# Fitting a minibinder to a ketosteroid isomerase homolog

How does a small helical protein grip a surface where greasy side chains, exposed backbone and charged groups lie side by side? That is the problem at this site on a ketosteroid isomerase homolog from Actinomycetes, formed mainly by a proline-rich loop and the helix that follows it.

Target sequence: MTTDHDVLRQHIAEWVELFNRGDAAAVDEFYADDGLLVPVPGHPVSGPARTAATQYLMDRGARMSAEVRRCYVAGDIALLIVDWALEGIGMVGTATDVLRREADGRWRYVIDNPAGVG

Starting binder, 67 residues: MTKEEARKLYNKYLGDDEEEFEDIVDAGKGDEDAAAVLLLQYAYMYGMFGDLDIESFEKEFDEIYYR

Folding the sequences together gives this model.
Amino acid sequence: MTTDHDVLRQHIAEWVELFNRGDAAAVDEFYADDGLLVPVPGHPVSGPARTAATQYLMDRGARMSAEVRRCYVAGDIALLIVDWALEGIGMVGTATDVLRREADGRWRYVIDNPAGVG
Amino acid sequence: MTKEEARKLYNKYLGDDEEEFEDIVDAGKGDEDAAAVLLLQYAYMYGMFGDLDIESFEKEFDEIYYR
């Protein structure tokens, strides 16, 4: 039986794989319609601005790796602590991501926060 | 934030490279809010490796973007 922890780790792995393919529209399926990305601390974006921020990193040749450090599940809400790196541009961080299990059974980002506590 | 407001911030803090500025804004694909966030994202990345006064940039950015 696949646990929620296993599903959430797979969500991160699949997101990273799609990110590394360079098509930001393909990763949009991982976000709730109102899901936020915080590309700069204090400045959340959603919708087309979220996709543009993601595509910008892809277009600069960034290649991501990520490892889930902690995964906390409370019903249909999850908090993930994710160590990530963008090879090629020398960026690293620890994200604090909030996901929700939606009606179709799929976990989606509500808050994608790569800077974490920053 | 209009393109001209964004250009003024870019020129004040980041540089005078018009091609670079246009590339940043064009990545927003005609969405002014997306372009502004991309400029802020660029400034944040630039500040990691340079002498940018990111606090002053962000303050001016916020005064325009959240007006």

All structures and binding effects here come from computer modelling, not from measurement. Each candidate makes one or more changes to the running best and is compared with it. Residues belong to the binder unless marked as the target's.

## Helices 3 and 4

Problem: Tyr66, in helix 4, rests against the target's His43. What does lysine in its place do?

Solution: The change is predicted to be neutral, and tyrosine stays. Lysine only grazes the target's Gly42 and His43, so an aromatic ring seems dispensable here.

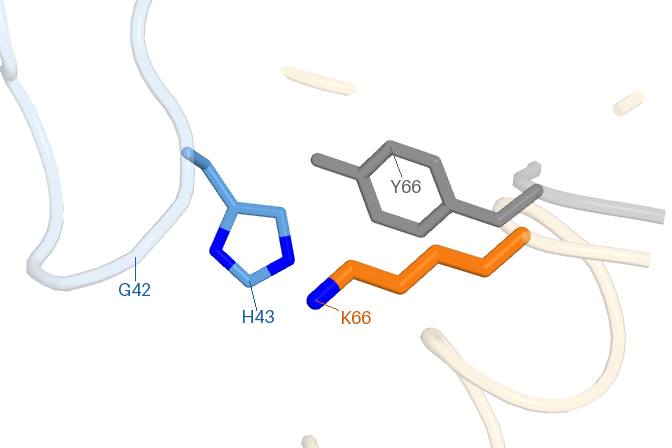
Lysine in place of Tyr66 beside target Gly42 and His43, with the old side chain gray, the new one orange and target residues blue. Only one of the repeated predictions is pictured each time, with dashes for its possible hydrogen bonds; the text counts only contacts that most of the models share.

Problem: In helix 3, Gln41 touches the target's Ala53, and Met45 the target's Leu57 and Met91. How do methionine in place of Gln41 and tyrosine in place of Met45 fare?

Solution: The pair comes out far ahead in the prediction and becomes the running best. Met41 nestles among the target's Pro39, Ala53, Tyr56 and Leu57. Tyr45 stays against target Met91 and hydrogen-bonds to the backbone of target Pro39. Fuller nonpolar burial and a polar anchor may both contribute.

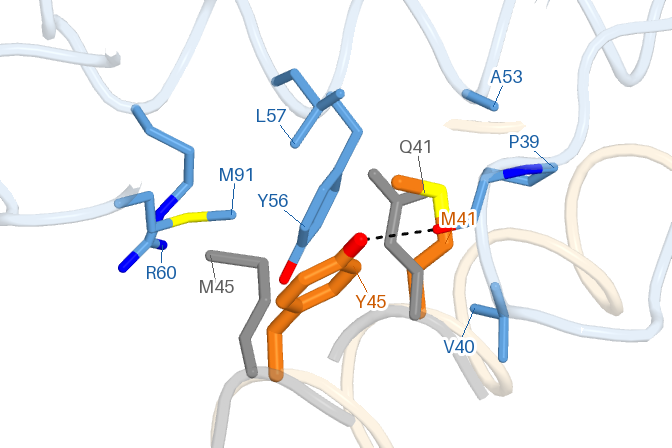
Methionine at 41 and tyrosine at 45, with target Pro39, Ala53, Tyr56, Leu57 and Met91.

Problem: Leu38 lies against the target's Ala52 and Tyr56. What follows from histidine in place of Leu38, leucine in place of the newly placed Met41 and valine in place of Tyr45?

Solution: This candidate is predicted to bind far worse and is dropped. It cannot be placed reliably on the target, so its contacts are unknown and no single change can be blamed.

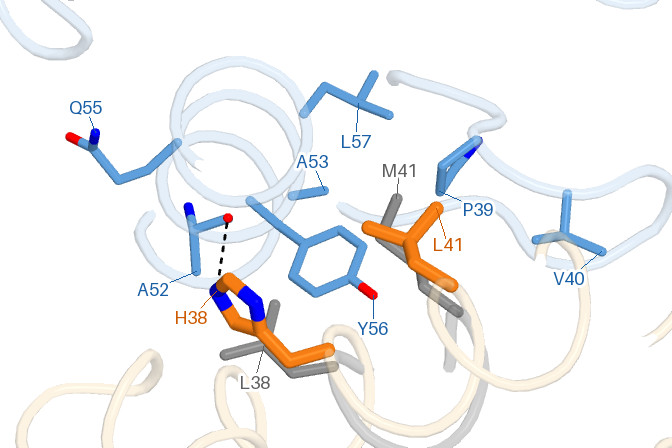
Leucine at 41 and histidine at 38, with target Pro39, Ala52, Ala53, Tyr56 and Leu57.

Problem: Ala34 skims the target's Pro48, Ala49 and Ala52. What about lysine in place of Ala34, with isoleucine in place of Leu38, the neighbor of target Ala52 and Tyr56?

Solution: Together they are predicted to weaken binding, and neither is kept. Lys34 reaches target Pro48 and Ala52, but Ile38 holds only target Tyr56, and Val37 leaves target Ala49. The helix may sit less snugly.

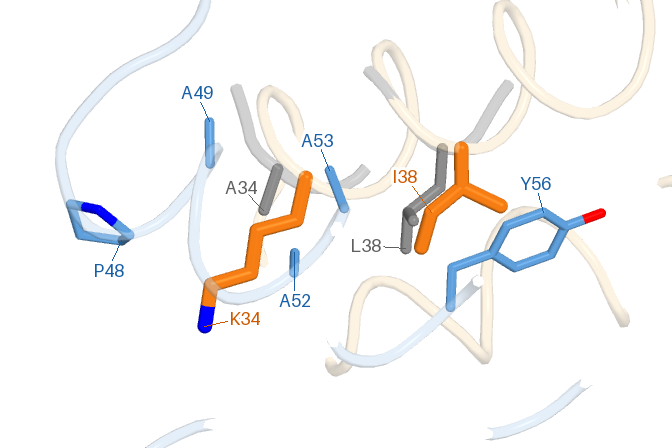
Lysine at 34 and isoleucine at 38, with target Pro48, Ala49, Ala52 and Tyr56.

Problem: Tyr46 leans on the target's Tyr56 and Arg60. What does phenylalanine in its place do?

Solution: The change is predicted to be beneficial and joins the running best. Phe46 keeps those partners and adds target Ile89. Without a hydroxyl to satisfy, the ring probably settles more easily among nonpolar groups.

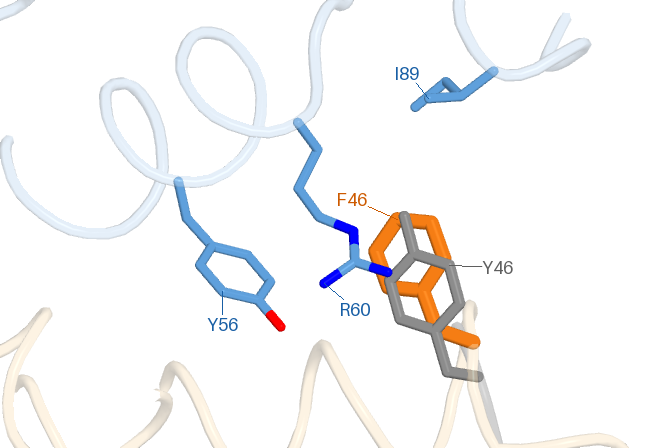
Phenylalanine in place of Tyr46, with target Tyr56, Arg60 and Ile89.

## The target's helix and loop

Problem: Ala27, in helix 2, brushes the target's Ala52 and Tyr56, which Leu38 also covers. Glu58 hydrogen-bonds to target His43. How do isoleucine in place of Ala27, valine in place of Leu38 and methionine in place of Glu58 fare?

Solution: Predicted binding is about the same, so the running best stands. Ile27 meets target Ala52, Gln55 and Tyr56, and Val38 keeps leucine's partners, but Met58 loses the hydrogen bond. Gains and losses may cancel.

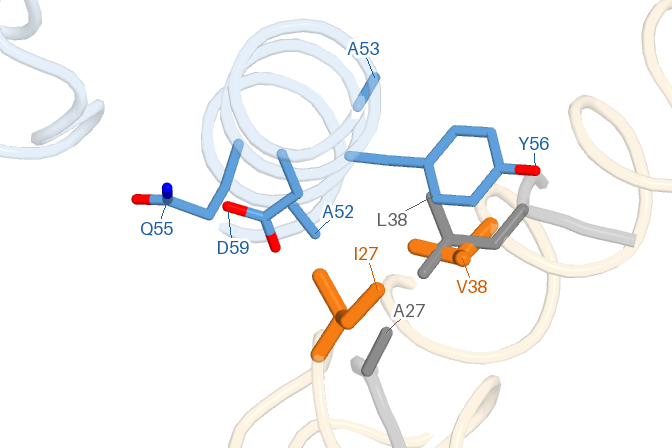
Isoleucine at 27 and valine at 38, with target Ala52, Gln55 and Tyr56.

Problem: Ala34 now touches the target's Ala49, and Leu40 the target's Val40 and His43. What happens with serine in place of Ala34 and valine in place of Leu40?

Solution: The candidate comes out behind in the prediction and is set aside. Both positions keep their partners, so the contacts offer little explanation. Serine and valine do favor helices less than the residues they replace, which might matter.

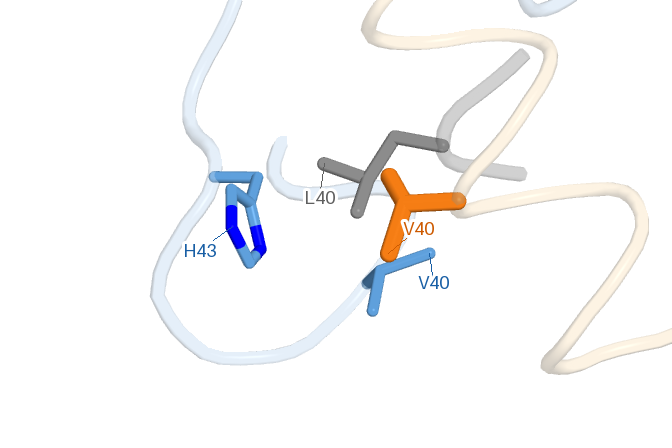
Valine in place of binder Leu40, with target Val40 and His43.

Problem: Tyr45 bonds to the backbone of target Pro39 and touches target Met91. What is the effect of alanine in its place?

Solution: Alanine is predicted to be strongly deleterious, and tyrosine stays. Ala45 makes no lasting contact, and Phe46 also loses the target's Tyr56, Arg60 and Ile89. Tyr45 thus appears to anchor this whole end of the helix.

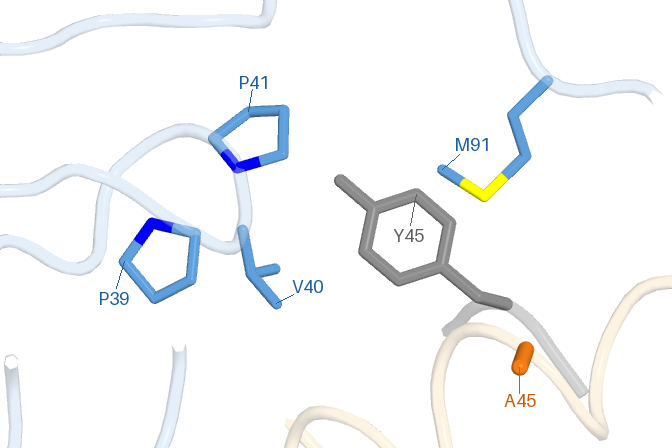
Alanine in place of Tyr45, with target Pro39, Val40, Pro41 and Met91.

Problem: Tyr66 still rests on the target's His43. How does glutamate in its place fare?

Solution: It is predicted to bind worse and is discarded. Glu66 does not stay in touch with the target. Since lysine was tolerated earlier, the shorter reach or negative charge is a likelier cause than the missing ring.

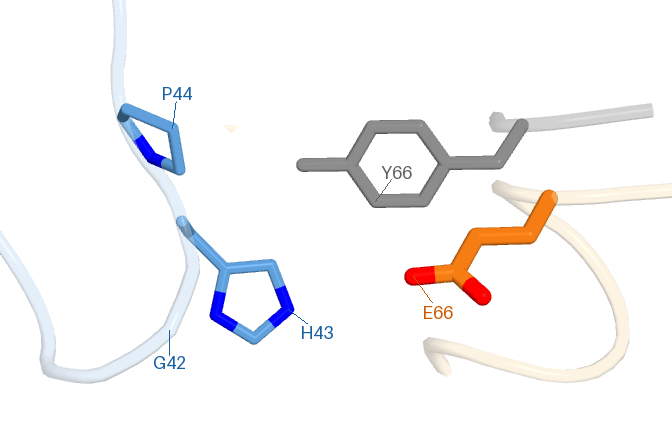
Glutamate in place of Tyr66, with target Gly42, His43 and Pro44.

## Along helix 3

Problem: Val37 sits against the target's Val45, while Tyr42 grazes the target's Tyr56 and Arg60. What comes of isoleucine in place of Val37 and arginine in place of Tyr42?

Solution: The pair is predicted to strengthen binding and is carried forward. Ile37 may cover target Val45 more fully. Arg42 lies near the like charge of target Arg60, normally a penalty, so the contacts do not clearly explain the gain.

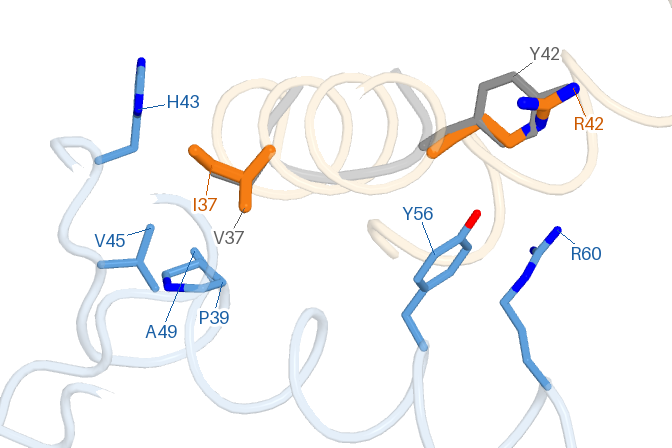
Isoleucine at 37 and arginine at 42, with target Val45, Tyr56 and Arg60.

Problem: Asp33 has no regular partner on the target. What does glutamate in its place do?

Solution: Glutamate comes out ahead in the prediction and enters the running best. It reaches the target's Ala49. The charge is unchanged, so the extra methylene, which adds reach and suits a helix, is the likely reason.

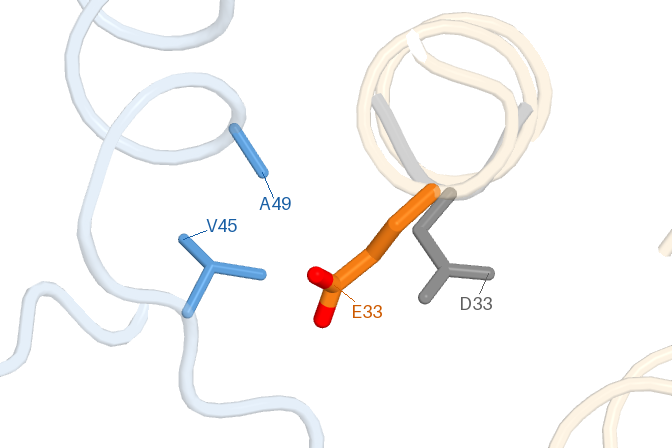
Glutamate in place of Asp33, with target Val45 and Ala49.

Problem: Leu40 meets the target's Val40 and His43. How does tryptophan in its place compare?

Solution: The change is predicted to be deleterious, so leucine remains. Trp40 keeps those partners, and other contacts appear, but Glu33 leaves target Ala49 and Leu38 leaves target Ala52. The bulky ring may shift the helix.

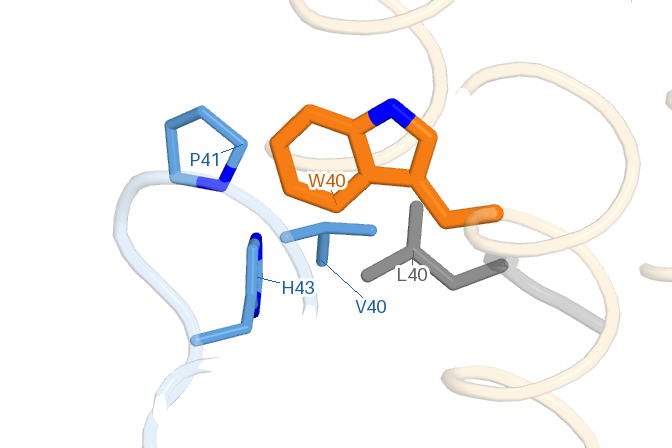
Tryptophan in place of Leu40, with target Val40, Pro41 and His43.

Problem: Glu33 touches the target's Ala49, and Arg42 brushes target Tyr56. What happens with arginine in place of Glu33 and glutamate in place of Arg42?

Solution: The swap is predicted to weaken binding and is not adopted. Glu42 gains a hydrogen bond to target Tyr56 and a salt bridge with target Arg60, while Arg33 loses touch with the target. Exposed polar pairs compete with water and may not repay that loss.

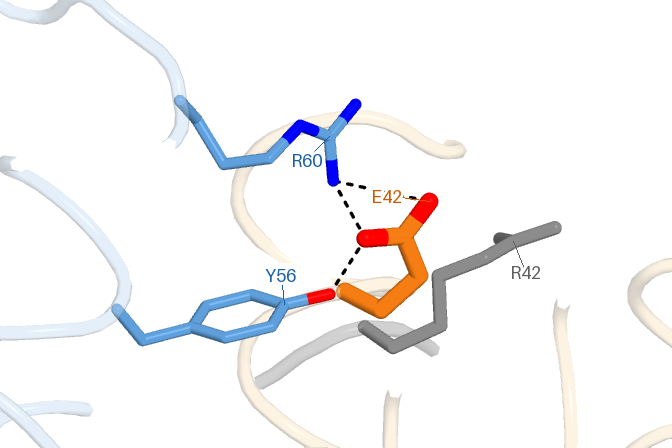
Glutamate in place of Arg42, with target Tyr56 and Arg60.

Problem: Asp31, in a loop, skims the target's Pro48. Ile37 covers target Val45, and Leu38 target Ala52 and Tyr56. How do glutamate in place of Asp31, valine in place of Ile37 and arginine in place of Leu38 fare?

Solution: This candidate falls far behind in the prediction and is dropped. Glu31 settles against target Pro48, Val37 retains target Val45, and Arg38 keeps leucine's partners while bonding to the backbone of target Ala52. Partly burying arginine's charge could be costly, though that change is not isolated.

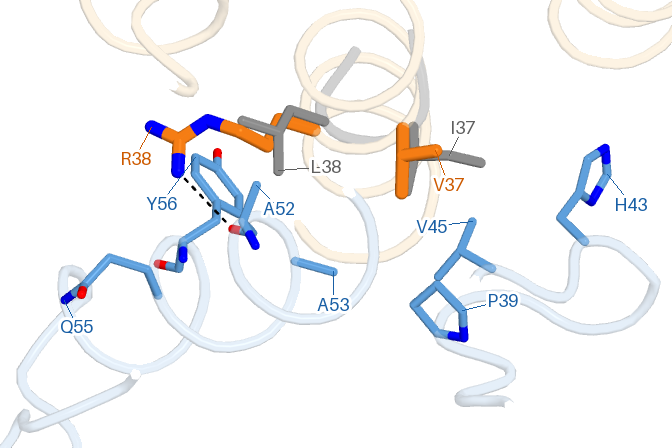
Arginine at 38 and valine at 37, with target Val45, Ala52 and Tyr56.

## Around the target's Tyr56 and His43

Problem: Ala27 grazes the target's Ala52, Leu38 lies on target Ala52 and Tyr56, and Tyr65 brushes target Val45. What do threonine in place of Ala27, valine in place of Leu38 and phenylalanine in place of Tyr65 do?

Solution: The candidate is predicted to bind better and becomes the running best. Thr27 meets target Ala52, Gln55 and Tyr56, Val38 keeps leucine's partners, and Asp31 closes on target Pro48. Phe65 makes no lasting contact. A compact residue at 38 may leave room for helix 2 to approach, though the credit cannot be divided.

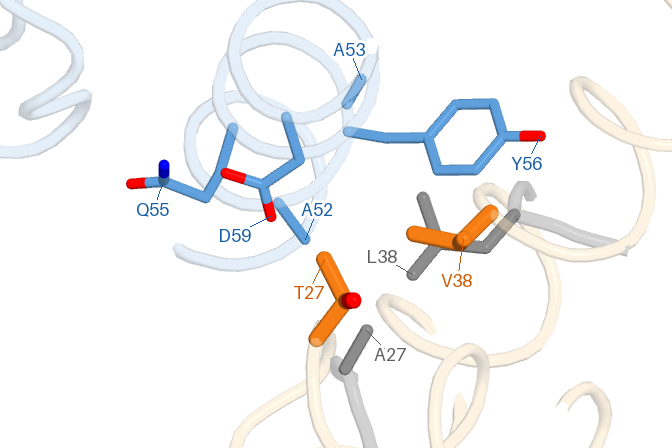
Valine at 38 and threonine at 27, with target Ala52, Gln55 and Tyr56.

Problem: Ile37 touches the target's Val45, and Tyr66 target His43. What about phenylalanine in place of Ile37 and valine in place of Tyr66?

Solution: Predicted binding weakens sharply, and neither is kept. Phe37 spans target His43 and Val45, but Val66 falls out of contact and Glu33 leaves target Ala49. Crowding at 37, lost reach at 66, or both may be responsible.

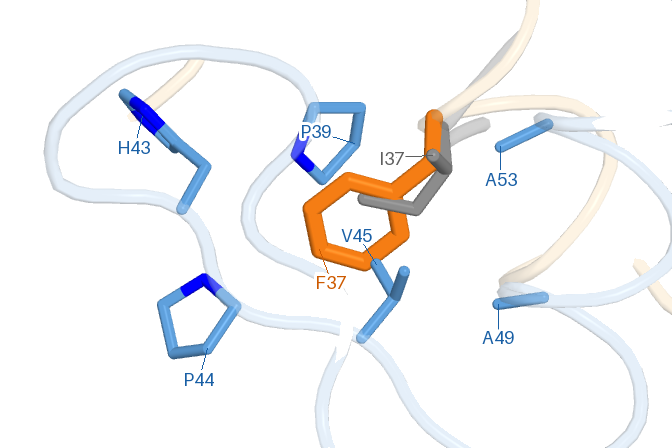
Phenylalanine in place of Ile37, with target His43, Val45 and Ala49.

Problem: Val38 rests on the target's Ala52 and Tyr56, and Arg42 skims the latter. How do the original residues, leucine in place of Val38 and tyrosine in place of Arg42, compare now?

Solution: They come out behind in the prediction, leaving the running best unchanged. Both positions keep their contacts, but Thr27 loses target Tyr56 and Asp31 loses target Pro48. This fits the idea that leucine holds those neighbors away, although Tyr42 may contribute.

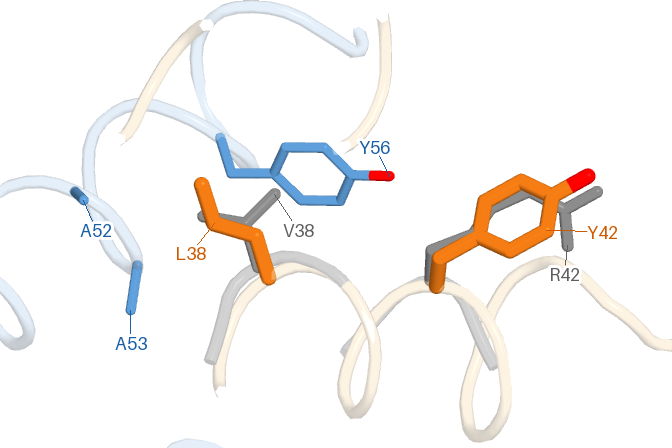
Leucine at 38 and tyrosine at 42, with target Ala52, Ala53 and Tyr56.

Problem: With Val38 on the target's Ala52 and Tyr56, and Tyr66 on target His43, what do tyrosine in place of Val38 and histidine in place of Tyr66 do?

Solution: The pair is predicted to be strongly deleterious and is dropped. Tyr38 reaches target Gln55 and Tyr56 and hydrogen-bonds to target Asp59, while His66 only grazes target His43. Thr27 loses target Ala52 and Tyr56, and Ala34 loses target Ala49, suggesting that the large ring displaces its neighbors.

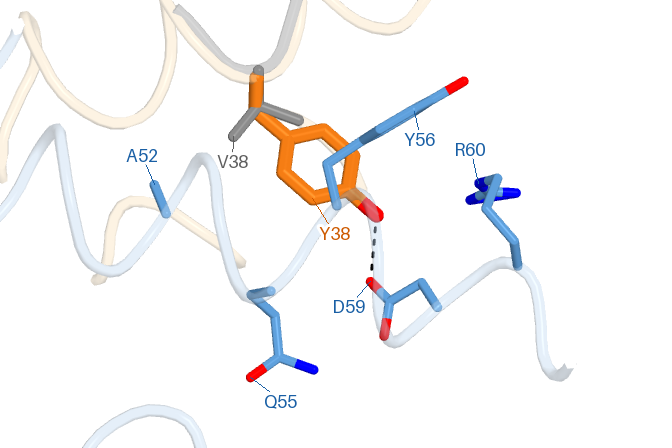
Tyrosine in place of Val38, with target Ala52, Gln55, Tyr56 and Asp59.

## The whole interface

The overall best carries Thr27, Glu33, Ile37, Val38, Met41, Arg42, Tyr45, Phe46 and Phe65. It is predicted to bind far better than the start, with a confidently modelled interface.

Final binder: MTKEEARKLYNKYLGDDEEEFEDIVDTGKGDEEAAAIVLLMRAYYFGMFGDLDIESFEKEFDEIFYR

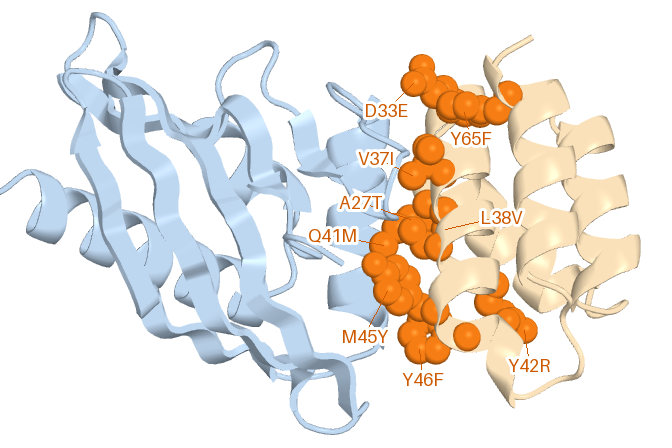
The final complex, with the target pale blue, the binder pale orange and side chains that differ from the start as orange spheres.

The predictions favor a largely nonpolar core on helix 3: flexible methionine at 41 among the target's Pro39, Ala53, Tyr56 and Leu57, tyrosine at 45 bonding to the backbone of target Pro39, and phenylalanine at 46 against target Tyr56, Arg60 and Met91. Tyr44, never varied, covers target Val40 and Pro41.

Around that core they favor modest sizes: isoleucine at 37, leucine at 40, alanine at 34, and valine at 38 alongside threonine at 27, though most of these were judged only in combination. At the rim, they favor glutamate at 33 to reach target Ala49 and a long side chain such as tyrosine at 66 near target His43, to which the unvaried Asp62 hydrogen-bonds.

They disfavor truncating Tyr45, tryptophan at 40 and glutamate at 66. Less certainly, they disfavor a ring at 37 and bulky or charged residues at 38, even when these bring a new hydrogen bond.